The target is a DUF4867 domain-containing protein from Eubacteriales.

Target sequence: MEQISVFDSRFAPYGQVLEGYDFAEICRVMEETTPCPEDGTVYVASVPELEALSVAAELRDRGFGGMPIQIGYCNGTNTRLSCLEYHRTSELDIAVSDMVLLVARQPEIVGGVLDTGCVKAFFVPKGTAVELYATTLHYAPAAVGRGFRMGCVLPRGTNGDAPKITPVGKEDRLLWGANKWVIASVNTDEAQQGAYVGIQGPAVDLMKG

Starting minibinder: MENVRVERLDEKTVRLSYDGREIDVEVTRPGYYAERISGAQTIIFRLFPDGTVEHVVVAYNRPA

Co-folded model of the target and the binder:
């Protein structure tokens, strides 16, 4: 699978590169105090030490227009696409290490199905941060080299327990958590846990090309 | 998940206790550890240079 530079204009439908932030303290804290598992992925939604950094106020005020935010992380060694998610809001992602974002767009879900041929791989070098638009399907990044560390900035409360609903519209069946909708591949942990299954086509794995 | 406990048993072993279960985790050097305990959750703990341990957080195995 071709890896496209996040600075390439082909990224524009999915998000934009953030400028005018100093991420050095987030990178330092992440490198010093967060594990990167040797297998799989870990996600922590809110890290008080990250949220106490001066840049957190900048991300809240200039990044999210003053909405309450959380700053957490997604770290791991995963290279395979199992699931894609979206939020009702943009997400800001900070590459604490080199990483690949596997992304698609909500309009590419047709009849409840996303074809893996729609998935694009964007390479994000260490120290770069991006906004992913609310319409951008994404999940954990894929590892390049020894693993990834990614800071995640979202509205506070994202990834909490899903509200209990009676589905009415088609999108309601994808609801998986607070501010989180997902679409999974067959034969994945997410599918076994009851996520909506609708990703079809050849598997996406950076280790297998 | 409540009442997660982390206990150093010896120089190579940390015991994690959660939900009425116990597992023993091999450790080598000070730092942060992530131990997958189910399909959905991972316990993160810290081993200090002085040999003490602490529970840090229960993490998800993926954005959830």

Every structure and outcome described here is a computed prediction, and no binding has been measured.

Trial 1 makes the swap Y32Q in the starting design, the initial reference. Binder Y32, on strand 4, rests against target T33. The variant comes out behind in the prediction and is dropped. It has no reliable placement on the target, perhaps because glutamine lacks the broad packing face of an aromatic ring.

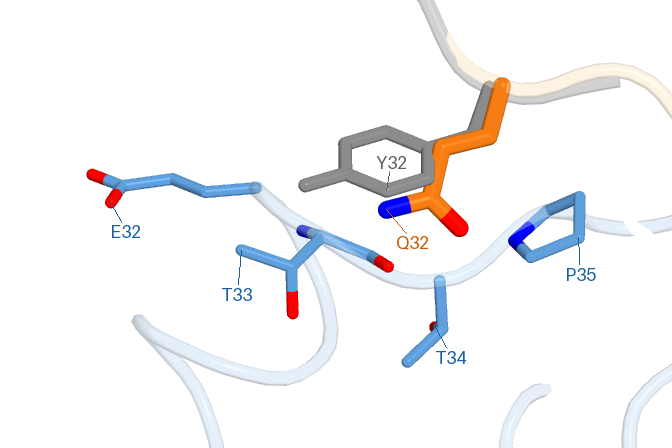
Y32Q overlaid on the reference pose near target E32, T33, T34 and P35, with the old side chain gray, the new one orange and target residues blue. Dashes in these pictures mark polar contacts in a single prediction; the text goes by what most predictions agree on, which may be fewer bonds.

Trial 2, A59V+N61Q, alters a strand 6 alanine that grazes target V42, Y43 and V44, and a loop asparagine that brushes target T41. The prediction puts the pair far behind, with no dependable docking. Both side chains grow, so crowding is plausible, but neither swap can be singled out.

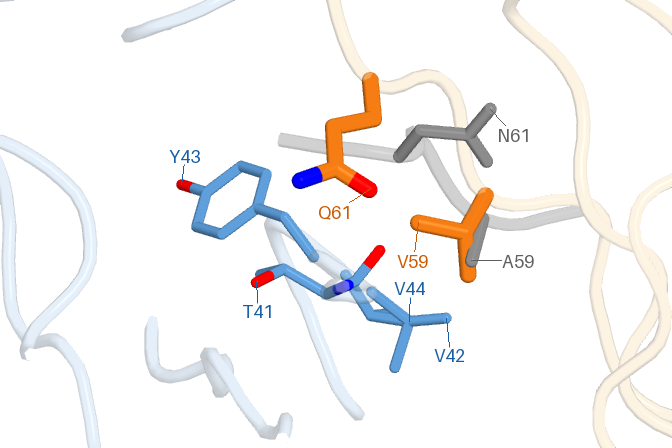
A59V+N61Q overlaid on the reference pose beside target T41, V42, Y43 and V44.

Trial 3 is A34W+P63K. Binder A34, on strand 4, lies against target P35, while loop residue P63 nestles among target C74, Y139 and A140 and hydrogen-bonds through its backbone to target K180. This variant comes out far behind, its position uncertain. Tryptophan may be too bulky, or lysine may forfeit the compact, rigid fit of proline.

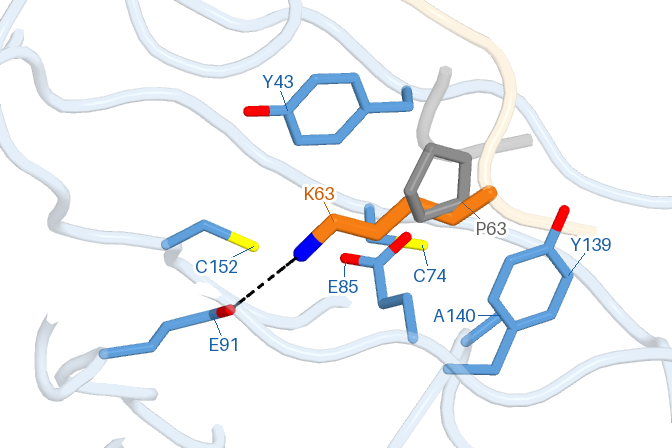
P63K with target Y43, C74, E85, E91, Y139, A140 and C152.

In trial 4, R62H replaces a loop arginine that contacts target Y139 and forms salt bridges with D189 and E190 on a target helix. The swap comes out ahead in the prediction and enters the reference. Histidine lies against both acidic residues and hydrogen-bonds to E190, suggesting that a compact polar ring suits this spot better than a long, flexible charged chain.

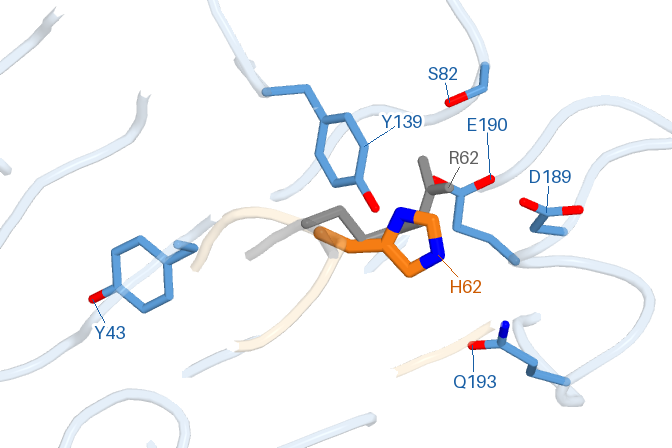
R62H near target Y139, D189, E190 and Q193.

Trial 5, N61I, changes only the loop asparagine, which now skims target T41 and V42. It falls far behind, and no trustworthy complex emerges. Such light contacts do not explain the loss, though asparagine may allow a loop shape that branched isoleucine resists.

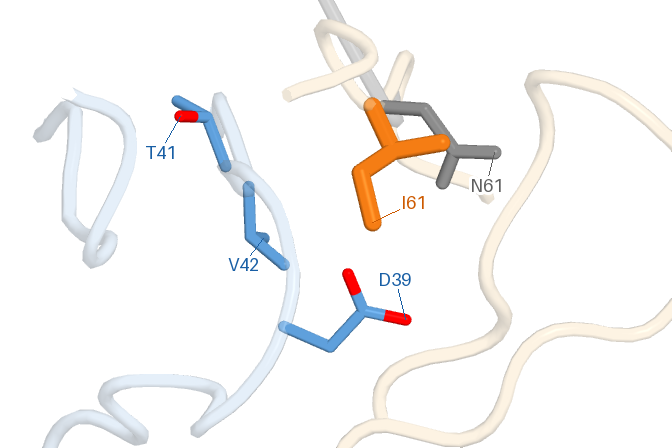
N61I beside target D39, T41 and V42.

Trial 6, T42S+I44V, trims two strand 5 residues: binder T42, which meets target V42, and binder I44, which meets target P35. The pair comes out ahead, and both swaps are carried forward. Binder V44 still reaches target P35, while S42 only grazes target V42. Binder Y32 gains contact with target T34, A34 with target V42, and H62 hydrogen-bonds to target Q193, although binder V57 leaves target V44. Together, the smaller side chains may let the sheet settle differently.

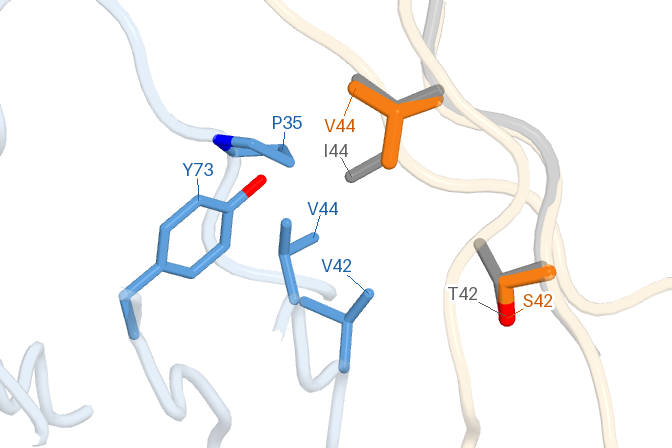
T42S+I44V with target P35, V42, V44 and Y73.

Trial 7, S42A, removes the hydroxyl from the serine that skirts target V42. In the prediction it lands far behind, without a credible binding mode. The hydroxyl seems to matter, although the serine's contacts with the target do not show why.

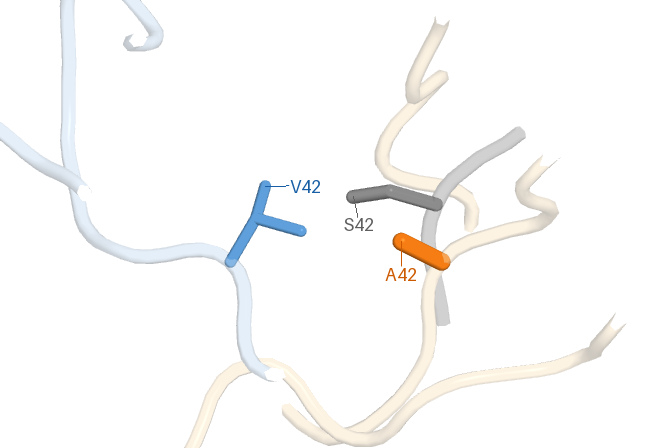
S42A next to target V42.

Trial 8, S42W, puts a large aromatic group at the same lightly touching position. It comes out far behind. Tryptophan covers target P37, T41 and V42 and hydrogen-bonds to the T41 backbone. Binder Y32 gains other contacts but loses its packing against target E32, T34 and P35, so the added bulk probably shifts the binder into a poorer fit.

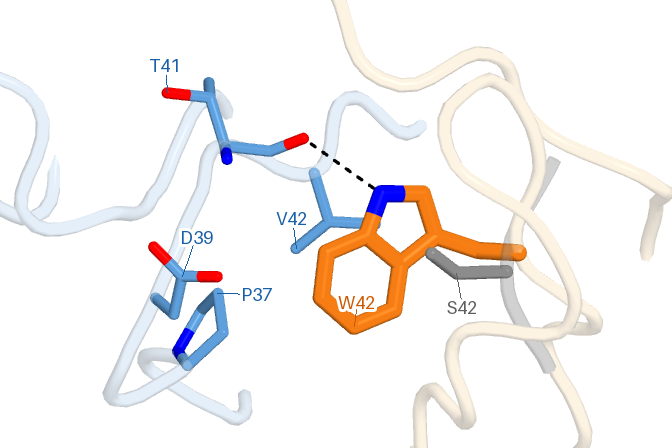
S42W among target P37, D39, T41 and V42.

Trial 9 is Y33H+Y60S. Binder Y33, on strand 4, scarcely reaches target P35, while Y60, on strand 6, leans on target Y43 and shares a backbone-to-backbone hydrogen bond with it. The variant comes out about level, and the reference stands. H33 remains peripheral, and S60 keeps both interactions with Y43. Binder P63 adds contact with target T41, and the A64 backbone bonds to target H138. Position 60 may depend more on its backbone than on its ring.

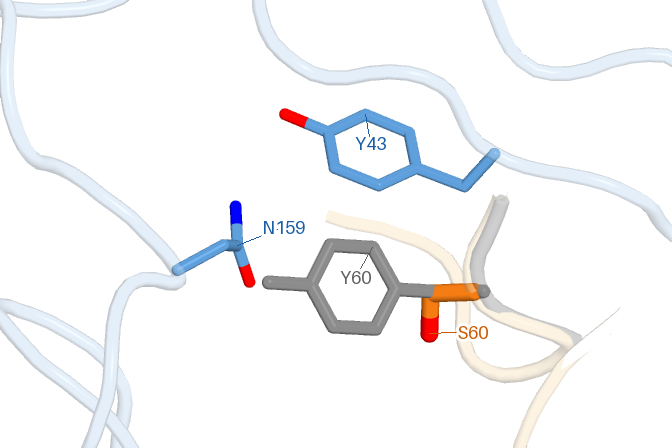
Y60S beside target Y43 and N159.

Trial 10, A40G, takes the methyl group from a loop residue that just brushes target Q193. The prediction places it behind the reference. Glycine touches Q193 as lightly, but three other binder interactions vanish: A34 against target V42, the R36 salt bridge to target D189, and the G39 backbone bond to Q193. A more flexible loop may hold its neighbors less well.

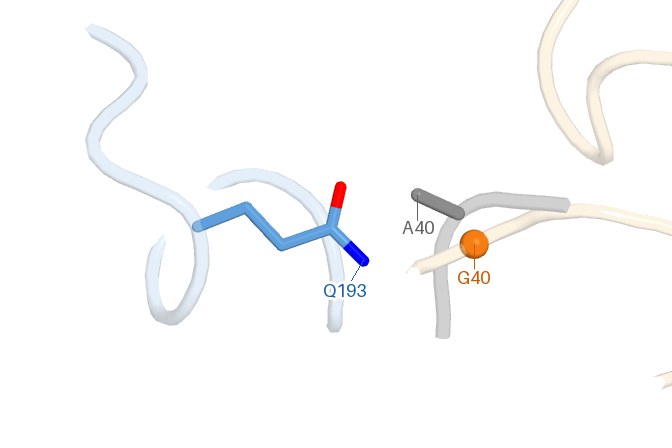
A40G near target Q193.

Trial 11, Y33F+H55P, changes the tyrosine at the edge of target P35 and a strand 6 histidine with no lasting target contact. This pair comes out ahead and becomes the reference. Neither new residue adds a contact, but binder V57 again meets target V44. The benefit is probably indirect and cannot be assigned to either swap.

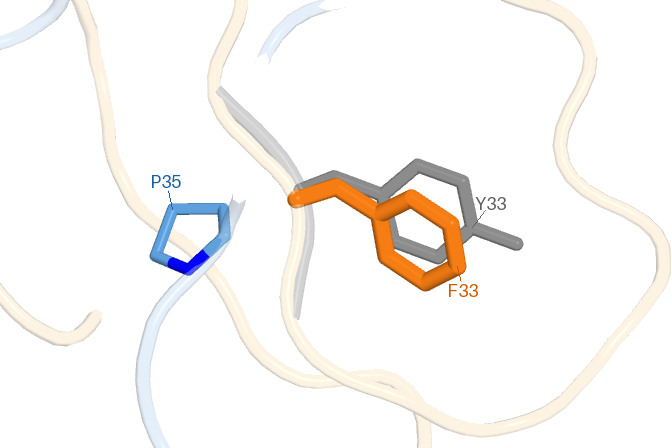
Y33F beside target P35.

Trial 12, S42F, replaces the serine that still only grazes target V42. The result is far behind in the prediction. Phenylalanine spreads over target P37, G40, T41 and V42, binder R36 gains a salt bridge to target D39, and binder N61 trades its backbone bond to target T41 for a different hydrogen bond there. As with tryptophan, the extra contacts appear to come at the cost of the overall fit.

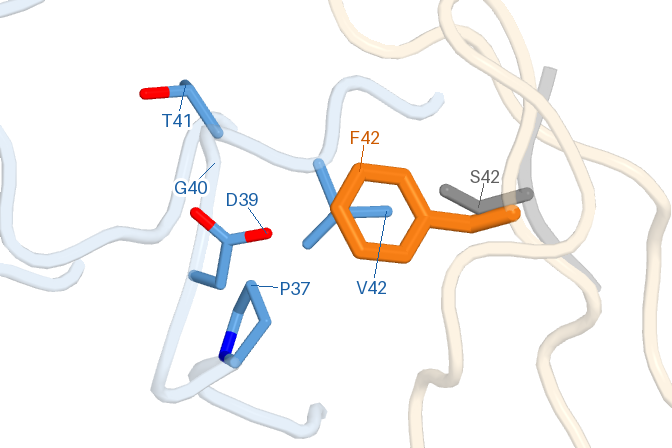
S42F with target P37, D39, G40, T41 and V42.

Trial 13 is N61E+H62R. Binder N61 bonds through its backbone to target T41, and H62 engages target D189 and E190. The variant comes out far behind and cannot be placed with confidence. Arginine at 62 was compatible with docking in the starting design, so suspicion falls on losing the asparagine, though this trial does not separate the two.

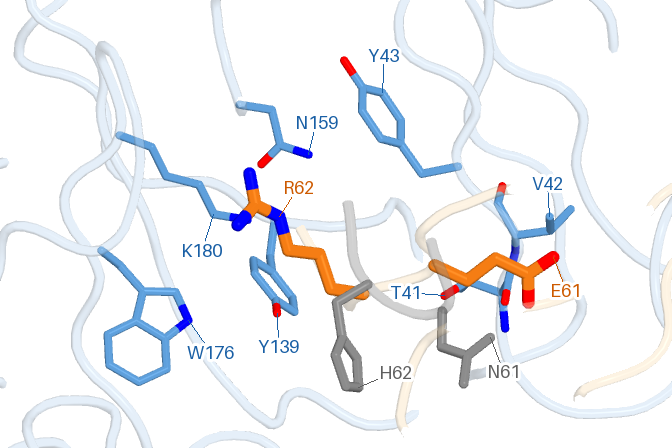
N61E+H62R overlaid on the reference pose near target T41, V42, Y43, Y139, N159, W176 and K180.

Trial 14, Y60R+A64P, changes the tyrosine paired with target Y43 and the terminal alanine lying against target Y43 and N159. It comes out behind. R60 keeps the Y43 interactions and hydrogen-bonds to the target N159 backbone, while P64 touches target Y43, C74 and C152 and bonds through its backbone to N159. These added contacts leave the setback unexplained.

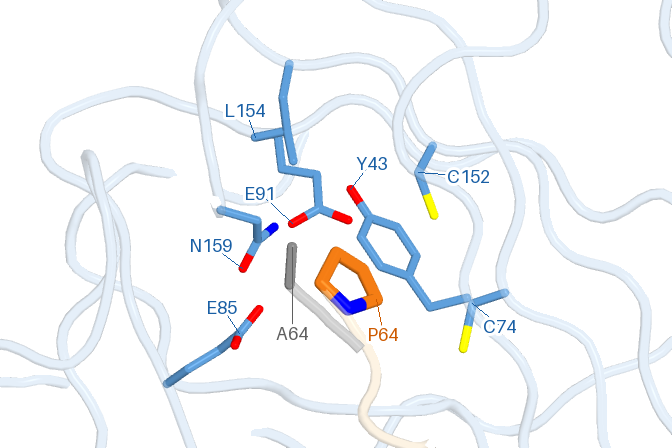
A64P among target Y43, C74, E85, E91, C152, L154 and N159.

Trial 15 is Y32S+A59I. Binder Y32 now stretches along target E32, T33, T34 and P35, and A59 lightly touches target V42, Y43 and V44. The prediction leaves this pair far behind, with no reliable docking. Loss of the ring, crowding at position 59, or both could be responsible, in keeping with trials 1 and 2.

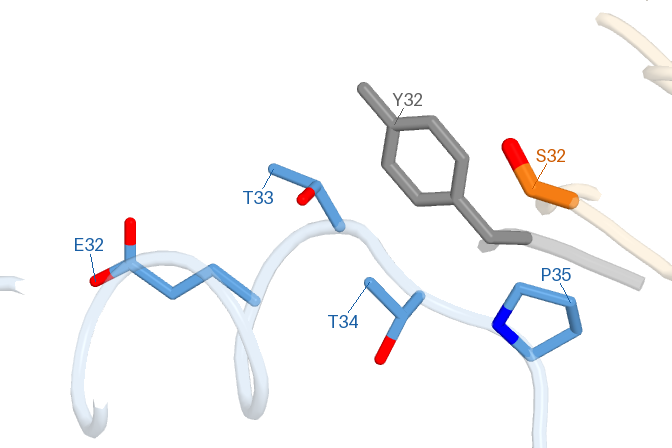
Y32S beside target E32, T33, T34 and P35.

The best design is the reference set in trial 11, which carries Y33F+T42S+I44V+H55P+R62H. It comes out far ahead of the start, with a confidently predicted interface.

Final sequence: MENVRVERLDEKTVRLSYDGREIDVEVTRPGYFAERISGAQSIVFRLFPDGTVEPVVVAYNHPA

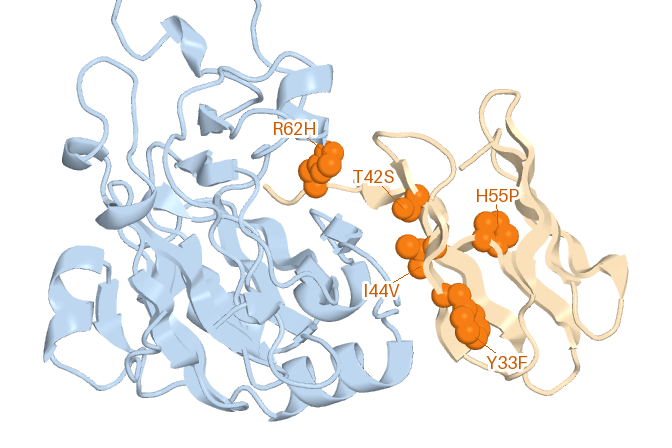
The whole final complex, with the target pale blue, the binder pale orange and side chains that differ from the start as orange spheres.

Against this target, the predictions favor an aromatic ring at binder position 32, spanning target E32 to P35, and modest nonpolar side chains at 34, 44 and 57 facing target P35, V42 and V44. Backbone hydrogen bonds link binder G39, Y60, N61 and P63 to target Q193, Y43, T41 and K180, respectively. The target's acidic D189 and E190 are best met by histidine at binder 62, with R36 bridging to D189, while binder P63 fits against target Y139 and A140.

The predictions also favor keeping several lightly contacting binder residues: a small hydroxyl side chain at 42, asparagine at 61 and alanine at 40. They disfavor aromatic rings or alanine at 42, isoleucine at 61 and glycine at 40. Larger residues at 34 and 59 and lysine at 63 also look unfavorable, though that evidence comes only from paired swaps.